User: The target is histidyl-tRNA synthetase from Crocinitomix, possibly just one domain of it.

Target sequence: MTKYRLLNNEELQSFEDEFVKYLVVNGIAADDWKKMLDEKPEAAQQIVDLFSDVVFEKIMRSAKFLQIKRKSYVQAIQCLEDKMVMVALSTKNPDLDLQSVDWTTIDYKEFEIHSAEKSYEGKREEELYKLTEIGYYISEGDLFKALMLAAVQD

Starting minibinder: MTFEEIKKKLKRQLKILIKNGKGDDDAAEDAIVKLKIDLYFSNVDITEEQFKELVKIVIEILKKQ

Modelled complex:
Amino acid sequence: MTKYRLLNNEELQSFEDEFVKYLVVNGIAADDWKKMLDEKPEAAQQIVDLFSDVVFEKIMRSAKFLQIKRKSYVQAIQCLEDKMVMVALSTKNPDLDLQSVDWTTIDYKEFEIHSAEKSYEGKREEELYKLTEIGYYISEGDLFKALMLAAVQD
Amino acid sequence: MTFEEIKKKLKRQLKILIKNGKGDDDAAEDAIVKLKIDLYFSNVDITEEQFKELVKIVIEILKKQ
Repeated sequence: MTKYRLLNNEELQSFEDEFVKYLVVNGIAADDWKKMLDEKPEAAQQIVDLFSDVVFEKIMRSAKFLQIKRKSYVQAIQCLEDKMVMVALSTKNPDLDLQSVDWTTIDYKEFEIHSAEKSYEGKREEELYKLTEIGYYISEGDLFKALMLAAVQD
Repeated sequence: MTFEEIKKKLKRQLKILIKNGKGDDDAAEDAIVKLKIDLYFSNVDITEEQFKELVKIVIEILKKQ
């Protein structure tokens, strides 16, 4: 039932132009919106809730890579249309912090590398959103490409 | 994978983190996040009650430190 979280006020402000377009598509002019905020705050909130779902749906639909970085492990995902390809790297060395490592210069033989694939069990965008709730964030894929190259070479 | 096997794996992973000097809240959070990731990619569903039990195990192990 719950699809996505609500946008906070800072996020709503960053999507102001998109929200105005959303209102217009739904037949709500700027004056009507101002009046609704004053007179029907619960209905106005429902419109914001629906818009939040539209925003997150679009963000997840366009996401091509996700990643997560922790002190002892990092993981990167390529988000294909029908499946995800994950590559993970971990260390047992407590003196390393993988969050601050230069991935282009590392000797990968000192780490454990693991890969996996997973087909989406349900709607792709909702599955990717669940990963962001775990702690993954959208990336441009540089980490995934570096880890995948290392996994293949060794 | 059974829930009992999941508990055993979690306890083993957390003991390793504590032995290597990661015995504070950071180690607990990392272990829980890693478990969520492993369950997700292994297609293993656990109930909310089962997840709460795993969190309690982490807390109990850290308190004995």

Model: Every structure and effect described here is a computer prediction, not a measurement.

User: Binder loop residue Lys22 grazes target Lys71, Ser72 and Pro94, while Ile37 in helix 2 rests on target Ile68, Gln75 and Tyr136. Would ordering K22Y+I37Q give me a better binder?

Model: Yes, a better binder is predicted, and this candidate becomes the parent for further swaps. Tyr22 lies against target Ser72 and Pro94 and hydrogen-bonds to the Thr91 backbone. Gln37 hydrogen-bonds to target Tyr73 and Tyr136. Both seem to combine packing with polar anchoring, though their contributions cannot be separated.

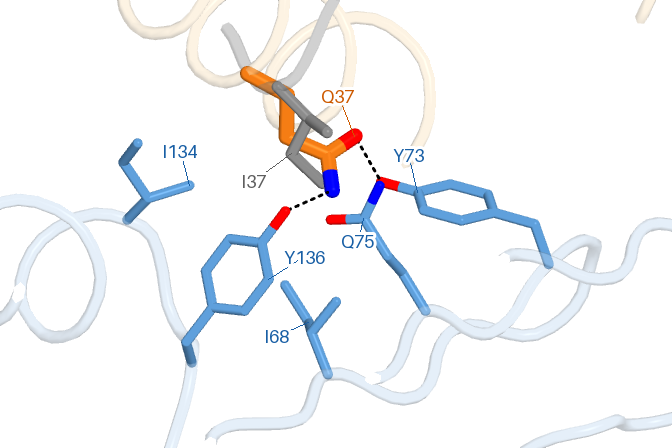
I37Q is shown with the old side chain gray, the new one orange, and target Ile68, Tyr73, Gln75 and Tyr136 blue. Dashes in these pictures mark polar contacts in a single prediction; the text goes by what most predictions agree on, which may be fewer bonds.

User: Binder Val33 in helix 2 leans on target Arg70. Is V33T harmful or helpful?

Model: Helpful, apparently, with a large predicted gain, so Thr33 joins the parent. It hydrogen-bonds to target Arg70 and touches Tyr73, although binder Asp30 loses its salt bridge to that arginine. Threonine keeps valine's size and adds a hydroxyl, which probably suits these polar neighbours.

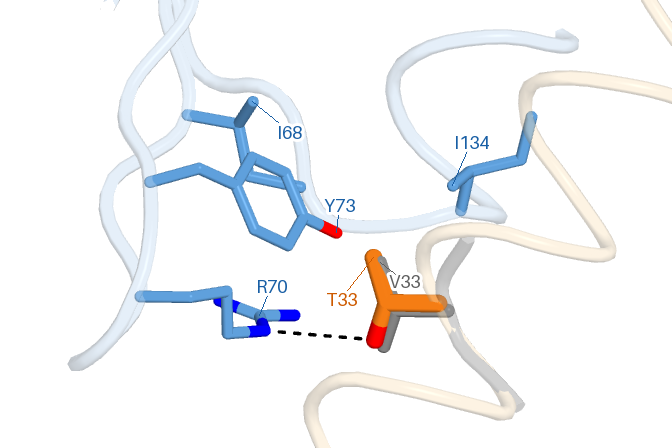
V33T is shown among target Ile68, Arg70, Tyr73 and Ile134.

User: Binder Leu17 in helix 1 just brushes target Ser72, and Lys36 in helix 2 lies against target Ile134. Can you tell me whether L17H+K36A damages the interface?

Model: Yes, predicted binding suffers badly. The candidate has no reliable placement on the target, so there are no contacts to explain the loss or single out either swap.

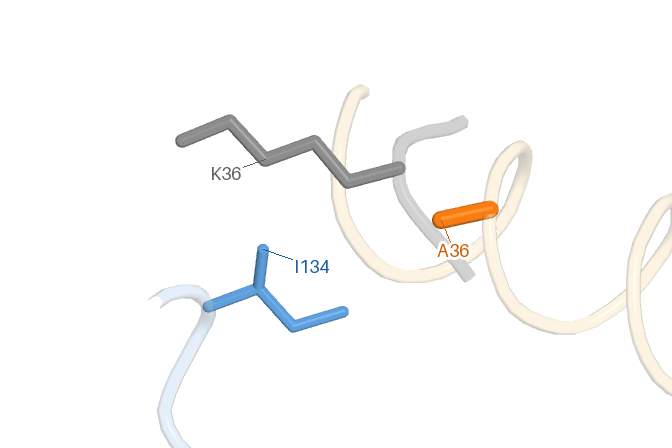
K36A is shown beside target Ile134.

User: Binder loop residue Gly21 skims target Pro94, Tyr22 meets target Lys71, Ser72, Thr91 and Pro94, and Thr33 bonds to target Arg70. Would G21L+Y22V+T33L give me a better binder?

Model: No, a far worse one is predicted, with no dependable bound arrangement. Losing glycine's flexibility, tyrosine's reach or threonine's hydroxyl could each contribute.

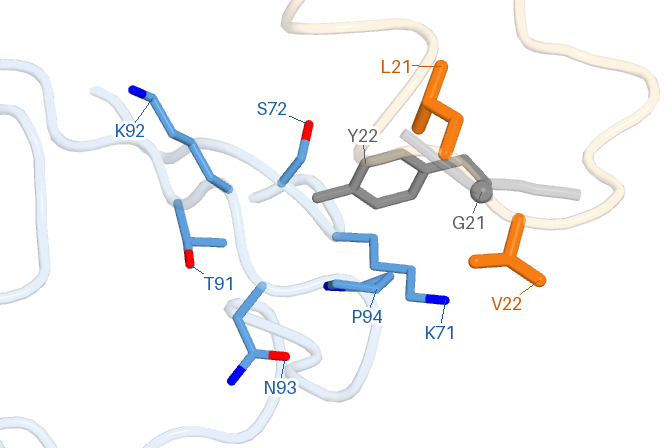
G21L+Y22V is shown near target Lys71, Ser72, Thr91 and Pro94.

User: Asn43, in the loop after binder helix 2, touches and hydrogen-bonds to target Glu121. Is N43L harmful or helpful?

Model: Very harmful, the prediction suggests, leaving it uncertain where the binder sits. Leucine is similar in size but its side chain cannot hydrogen-bond, so this position may need a polar group. Asparagine may also suit the loop's shape better.

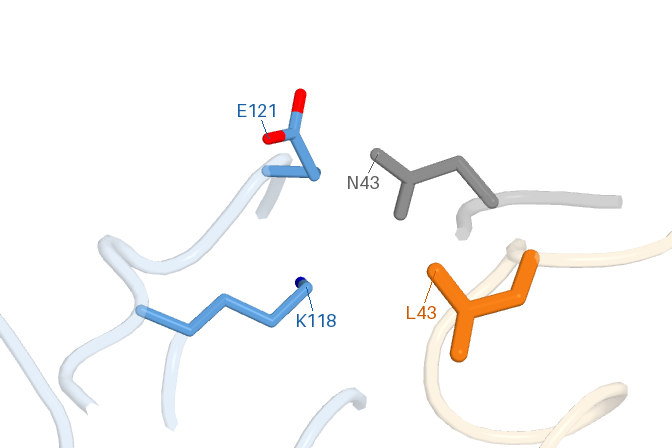
N43L is laid onto the parent's pose, near target Lys118 and Glu121.

User: Returning to binder Lys36, which rests on target Ile134, does K36A alone damage the interface?

Model: Yes, binding is expected to suffer greatly. Ala36 still touches target Ile134, while binder Tyr22 gains contact with target Lys92 and binder Gln37 bonds to target Gln75, so the contacts do not explain the drop. Lysine's length or charge may matter, and this swap could account for the L17H+K36A result by itself.

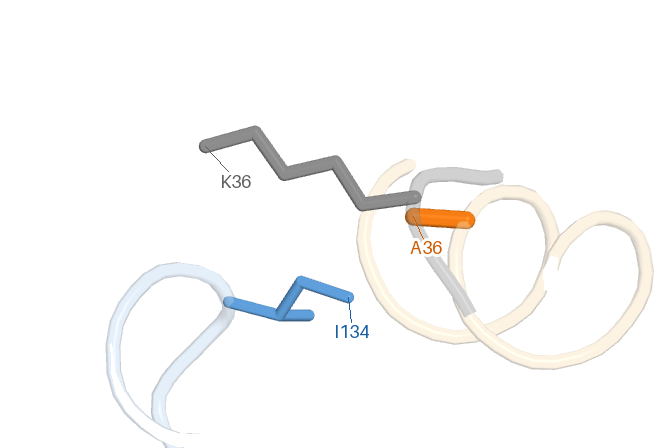
The lone K36A swap is shown with target Ile134.

User: In binder helix 2, Asp26 forms a salt bridge with target Lys71, Thr33 bonds to target Arg70, and Gln37 bonds to target Tyr73 and Tyr136. Would ordering D26Q+T33I+Q37L improve on the parent?

Model: No, it is modelled as a much worse binder, and no convincing complex emerges. The swaps remove a charge, a hydroxyl and an amide along one helix, plausibly stripping away polar pairings that position it.

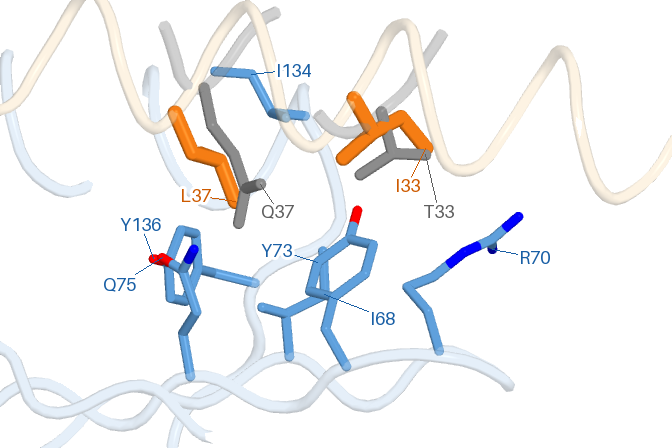
T33I+Q37L is shown facing target Arg70, Tyr73, Gln75 and Tyr136.

User: Binder Tyr22 bonds to target Thr91, Gln37 to target Tyr73 and Tyr136, and Phe41 in helix 2 nestles against target Met86, Lys118 and Leu131. Is Y22W+Q37M+F41M harmful or helpful?

Model: Harmful, apparently, by a wide predicted margin. Trp22 spreads over the target loops, and Met37 reaches target Met86, Leu131 and Tyr136, but neither keeps the old hydrogen bonds. Met41 retains only target Met86 and Lys118, and binder Asp30 and Lys34 lose interactions with target Tyr73. The new packing seems not to repay these combined losses.

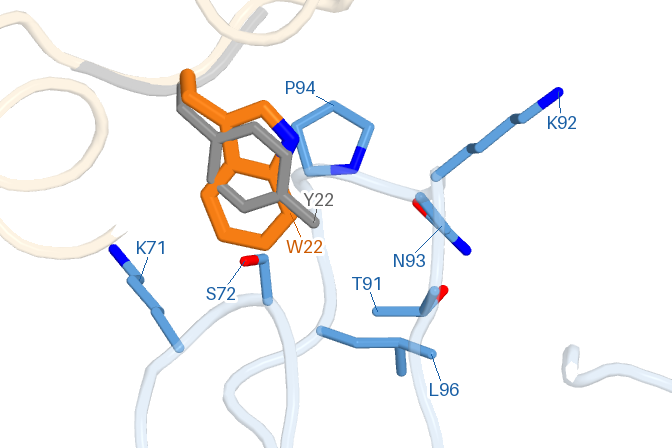
Y22W is shown against target Lys71, Ser72, Thr91, Asn93 and Pro94.

User: Binder Asp26 pairs with target Lys71, Asp30 on the same helix hydrogen-bonds to target Ser72, and Thr33 to target Arg70. Can you tell me whether D26E+D30E+T33E damages the interface?

Model: Yes, computed binding falls sharply. Glu30 keeps the bonds to target Ser72, and Glu33 forms a salt bridge with target Arg70 and bonds to Tyr73. However, binder Glu29 loses that arginine, and Glu26 finds no lasting partner. Side-chain length probably matters here as well as charge, and the new salt bridge may merely displace an existing one.

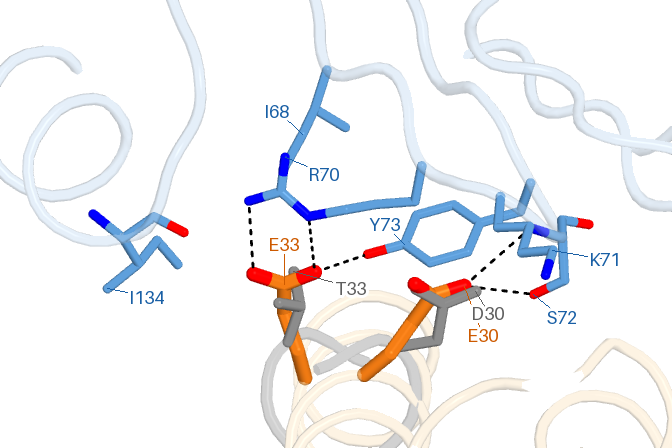
D30E+T33E is shown alongside target Arg70, Lys71, Ser72 and Tyr73.

User: Lys8 and Ile16 in binder helix 1 make no consistent target contact, while Phe41 sits on target Met86, Lys118 and Leu131. Would K8E+I16E+F41W give me a better binder than I have now?

Model: Yes, a better binder is predicted, and all three swaps enter the parent. Trp41 fits against target Ile77, Met84, Met86, Ala116 and Lys118 and hydrogen-bonds to Tyr136. Binder Glu8 stays clear and Glu16 only grazes target Lys92, so the larger ring covering a hydrophobic patch is the likeliest cause, though it is not tested alone. Nearby, binder Gln37 trades its bond to target Tyr136 for one to the Ile134 backbone, and target Arg70 regains its salt bridge with binder Asp30 while losing its bond to Thr33.

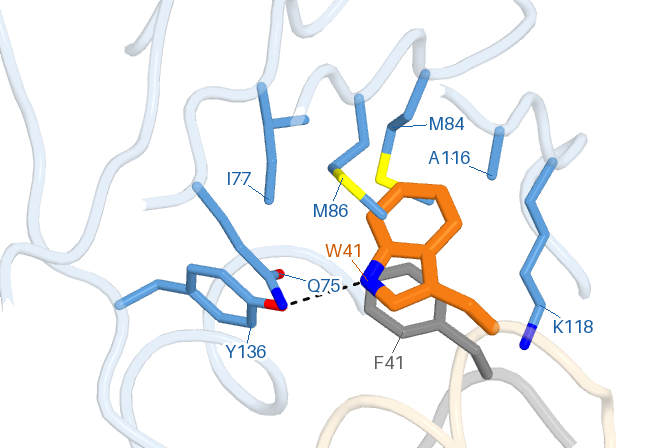
F41W is shown among target Ile77, Met84, Met86, Ala116, Lys118 and Tyr136.

User: Binder loop residue Asp45 has no regular partner on the target. Is D45K harmful or helpful?

Model: Neither, apparently: predicted binding is about level, and the parent keeps Asp45. Lys45 forms a salt bridge with target Glu121, while binder Lys34 loses its backbone hydrogen bond to target Tyr73. These may cancel, or a bridge between loops may simply be worth little.

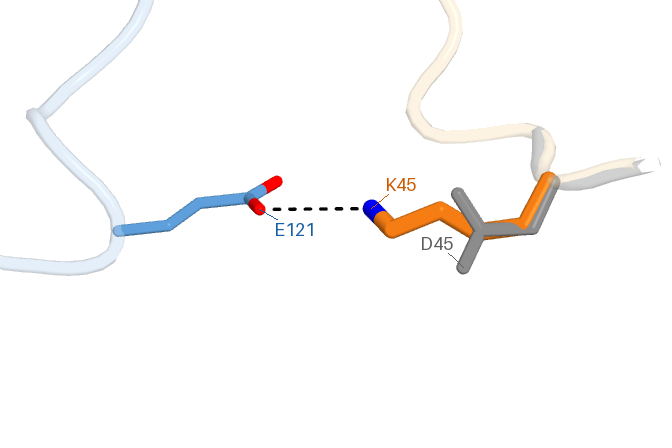
D45K is shown near target Glu121.

User: In this parent, binder Leu17 still brushes target Ser72 and Lys36 still lies on target Ile134. Does L17H+K36A damage the interface now?

Model: Yes, binding is again predicted to suffer. Ala36 still meets target Ile134, but His17 makes no stable contact, and binder Tyr22 lets go of target Ser72, Thr91 and Pro94. Binder Leu17 may help hold the Tyr22 loop in place.

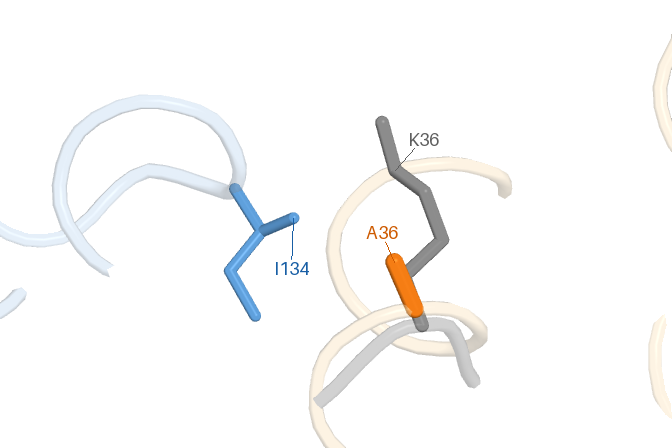
K36A is shown next to target Ile134.

User: Binder Asp30 engages target Arg70, Ser72 and Tyr73, and Gln37 sits among target Ile68, Tyr73, Ile134 and Tyr136. Would ordering D30Y+Q37R get me a better binder?

Model: No, a far worse binder is expected, with no trustworthy docked position. Tyrosine removes the charge that pairs with target Arg70, and arginine may be hard to bury among those hydrophobic and aromatic residues. Either could be responsible.

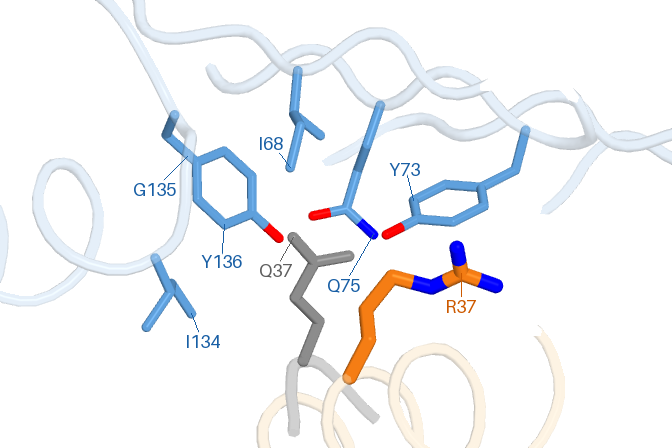
Q37R is shown amid target Ile68, Tyr73, Gln75, Ile134 and Tyr136.

User: With binder Leu17 scarcely reaching target Ser72 and Asp45 unpaired across the interface, is L17H+D45K harmful or helpful?

Model: Harmful, according to the prediction. Lys45 pairs with target Glu121, His17 has no settled partner, and binder Tyr22 again loses target Ser72, Thr91 and Pro94. Since D45K alone is neutral, L17H is the probable cause, which supports an indirect role for the leucine.

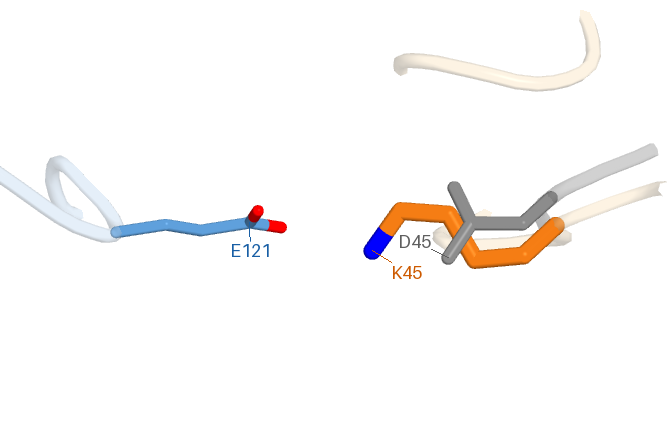
D45K is shown opposite target Glu121.

User: Binder Asp38 in helix 2, Asp45 in the loop and Lys56 in helix 3 all lack persistent target contacts. Can you tell me whether D38T+D45K+K56N damages the interface?

Model: Yes, modelled binding suffers heavily. None of the new residues engages the target. Binder Asp30, Lys34 and Gln37 lose hydrogen bonds with target Ser72, Tyr73 and Ile134 respectively, although Gln37 regains its bond to target Tyr136. Helix 2 may shift, but the contacts do not reveal why.

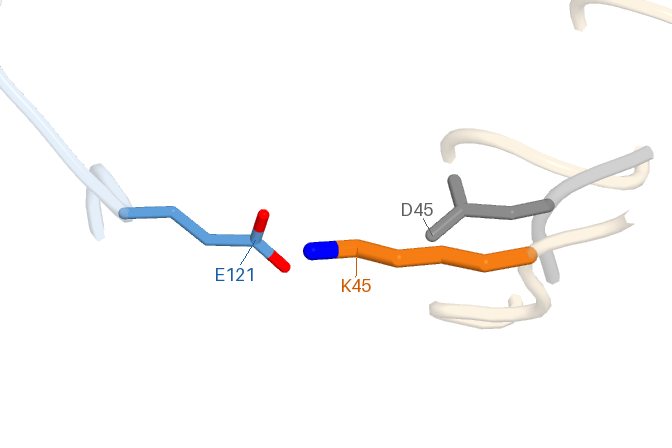
D45K is drawn with target Glu121.

User: In binder helix 2, Glu29 pairs with target Arg70, Gln37 bonds to target Tyr73 and Ile134, and Tyr40 bonds to target Lys118 and Glu127 while covering Met84, Leu131 and Ile134. Would E29A+Q37N+Y40T give me a better binder?

Model: No, an equivalent binder is predicted, so the parent stands. Ala29 hardly reaches target Arg70, Asn37 keeps the bond to target Tyr73, and Thr40 rests on target Lys130, Leu131 and Ile134. Binder Asp30 gains a bond to the target Lys71 backbone. Such adjustments may offset the losses, suggesting that binder Glu29 and Tyr40 are replaceable in this combination.

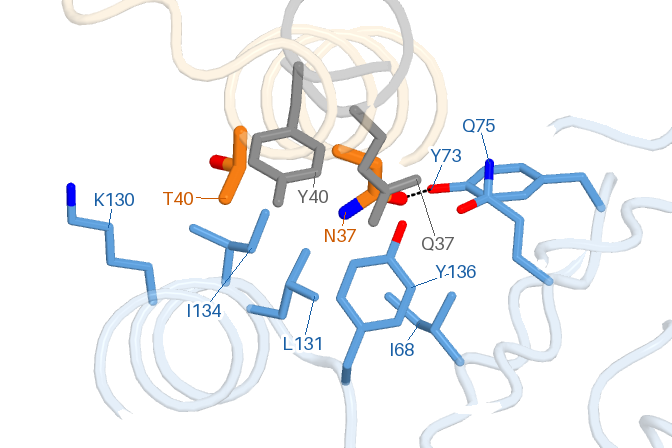
Q37N+Y40T is shown by target Tyr73, Lys130, Leu131, Ile134 and Tyr136.

User: Binder Tyr22 hydrogen-bonds to the target Thr91 backbone, and Gln37 to target Tyr73 and Ile134. Is Y22W+Q37F harmful or helpful?

Model: Neither, apparently, as computed binding is about the same and the parent stays. Trp22 covers target Lys71, Ser72, Thr91, Asn93 and Pro94, while Phe37 lies against target Gln75, Met86, Leu131 and Tyr136. Aromatic packing seems able to replace the hydrogen bonds here, so binder position 37 need not be polar.

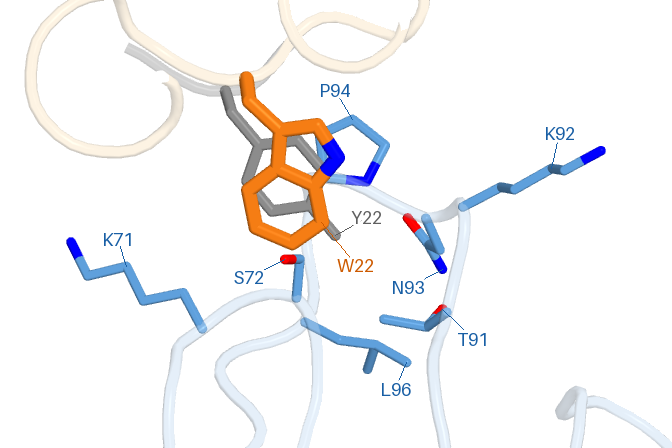
Y22W is shown beside target Lys71, Ser72, Thr91, Asn93 and Pro94.

User: Which design is best overall?

Model: The one carrying K8E+I16E+K22Y+V33T+I37Q+F41W, which has a confidently modelled interface and is predicted to bind far better than the start.

Final sequence: MTFEEIKEKLKRQLKELIKNGYGDDDAAEDAITKLKQDLYWSNVDITEEQFKELVKIVIEILKKQ

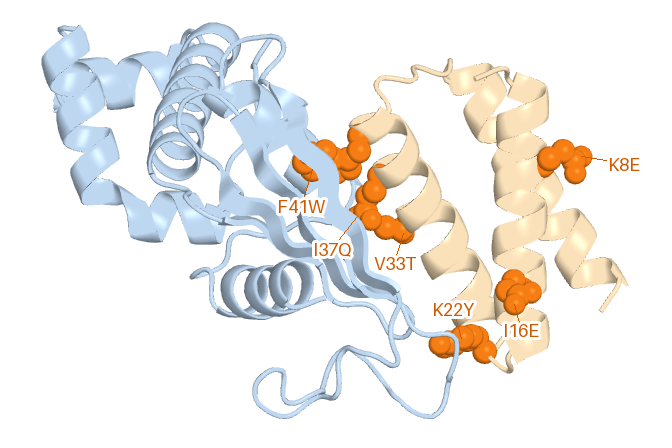
The final complex is shown with the target pale blue, the binder pale orange, and side chains that differ from the start as orange spheres.

User: What does this target want from a binder?

Model: The predictions favor an interface carried by binder helix 2 and its flanking loops. At one end, they favor short acids at 26 and 30 facing target Arg70, Lys71 and Ser72, with small, polar threonine at 33. At the other, they favor a large aromatic at 41, with tryptophan covering target Ile77, Met84 and Met86. Between them, position 37 accepts an amide or phenylalanine, given suitable accompanying swaps. They also favor an aromatic at 22 against target Pro94, and keeping binder Leu17, Lys36 and Asn43 despite their modest contacts.

Binder positions 29 and 40 appear more forgiving, and an added salt bridge from 45 brings no predicted gain. The clearest swaps to avoid are L17H, K36A and N43L. Longer side chains at 26, 30 and 33 also look unfavorable, as does D38T+D45K+K56N, though that evidence comes only from combined swaps.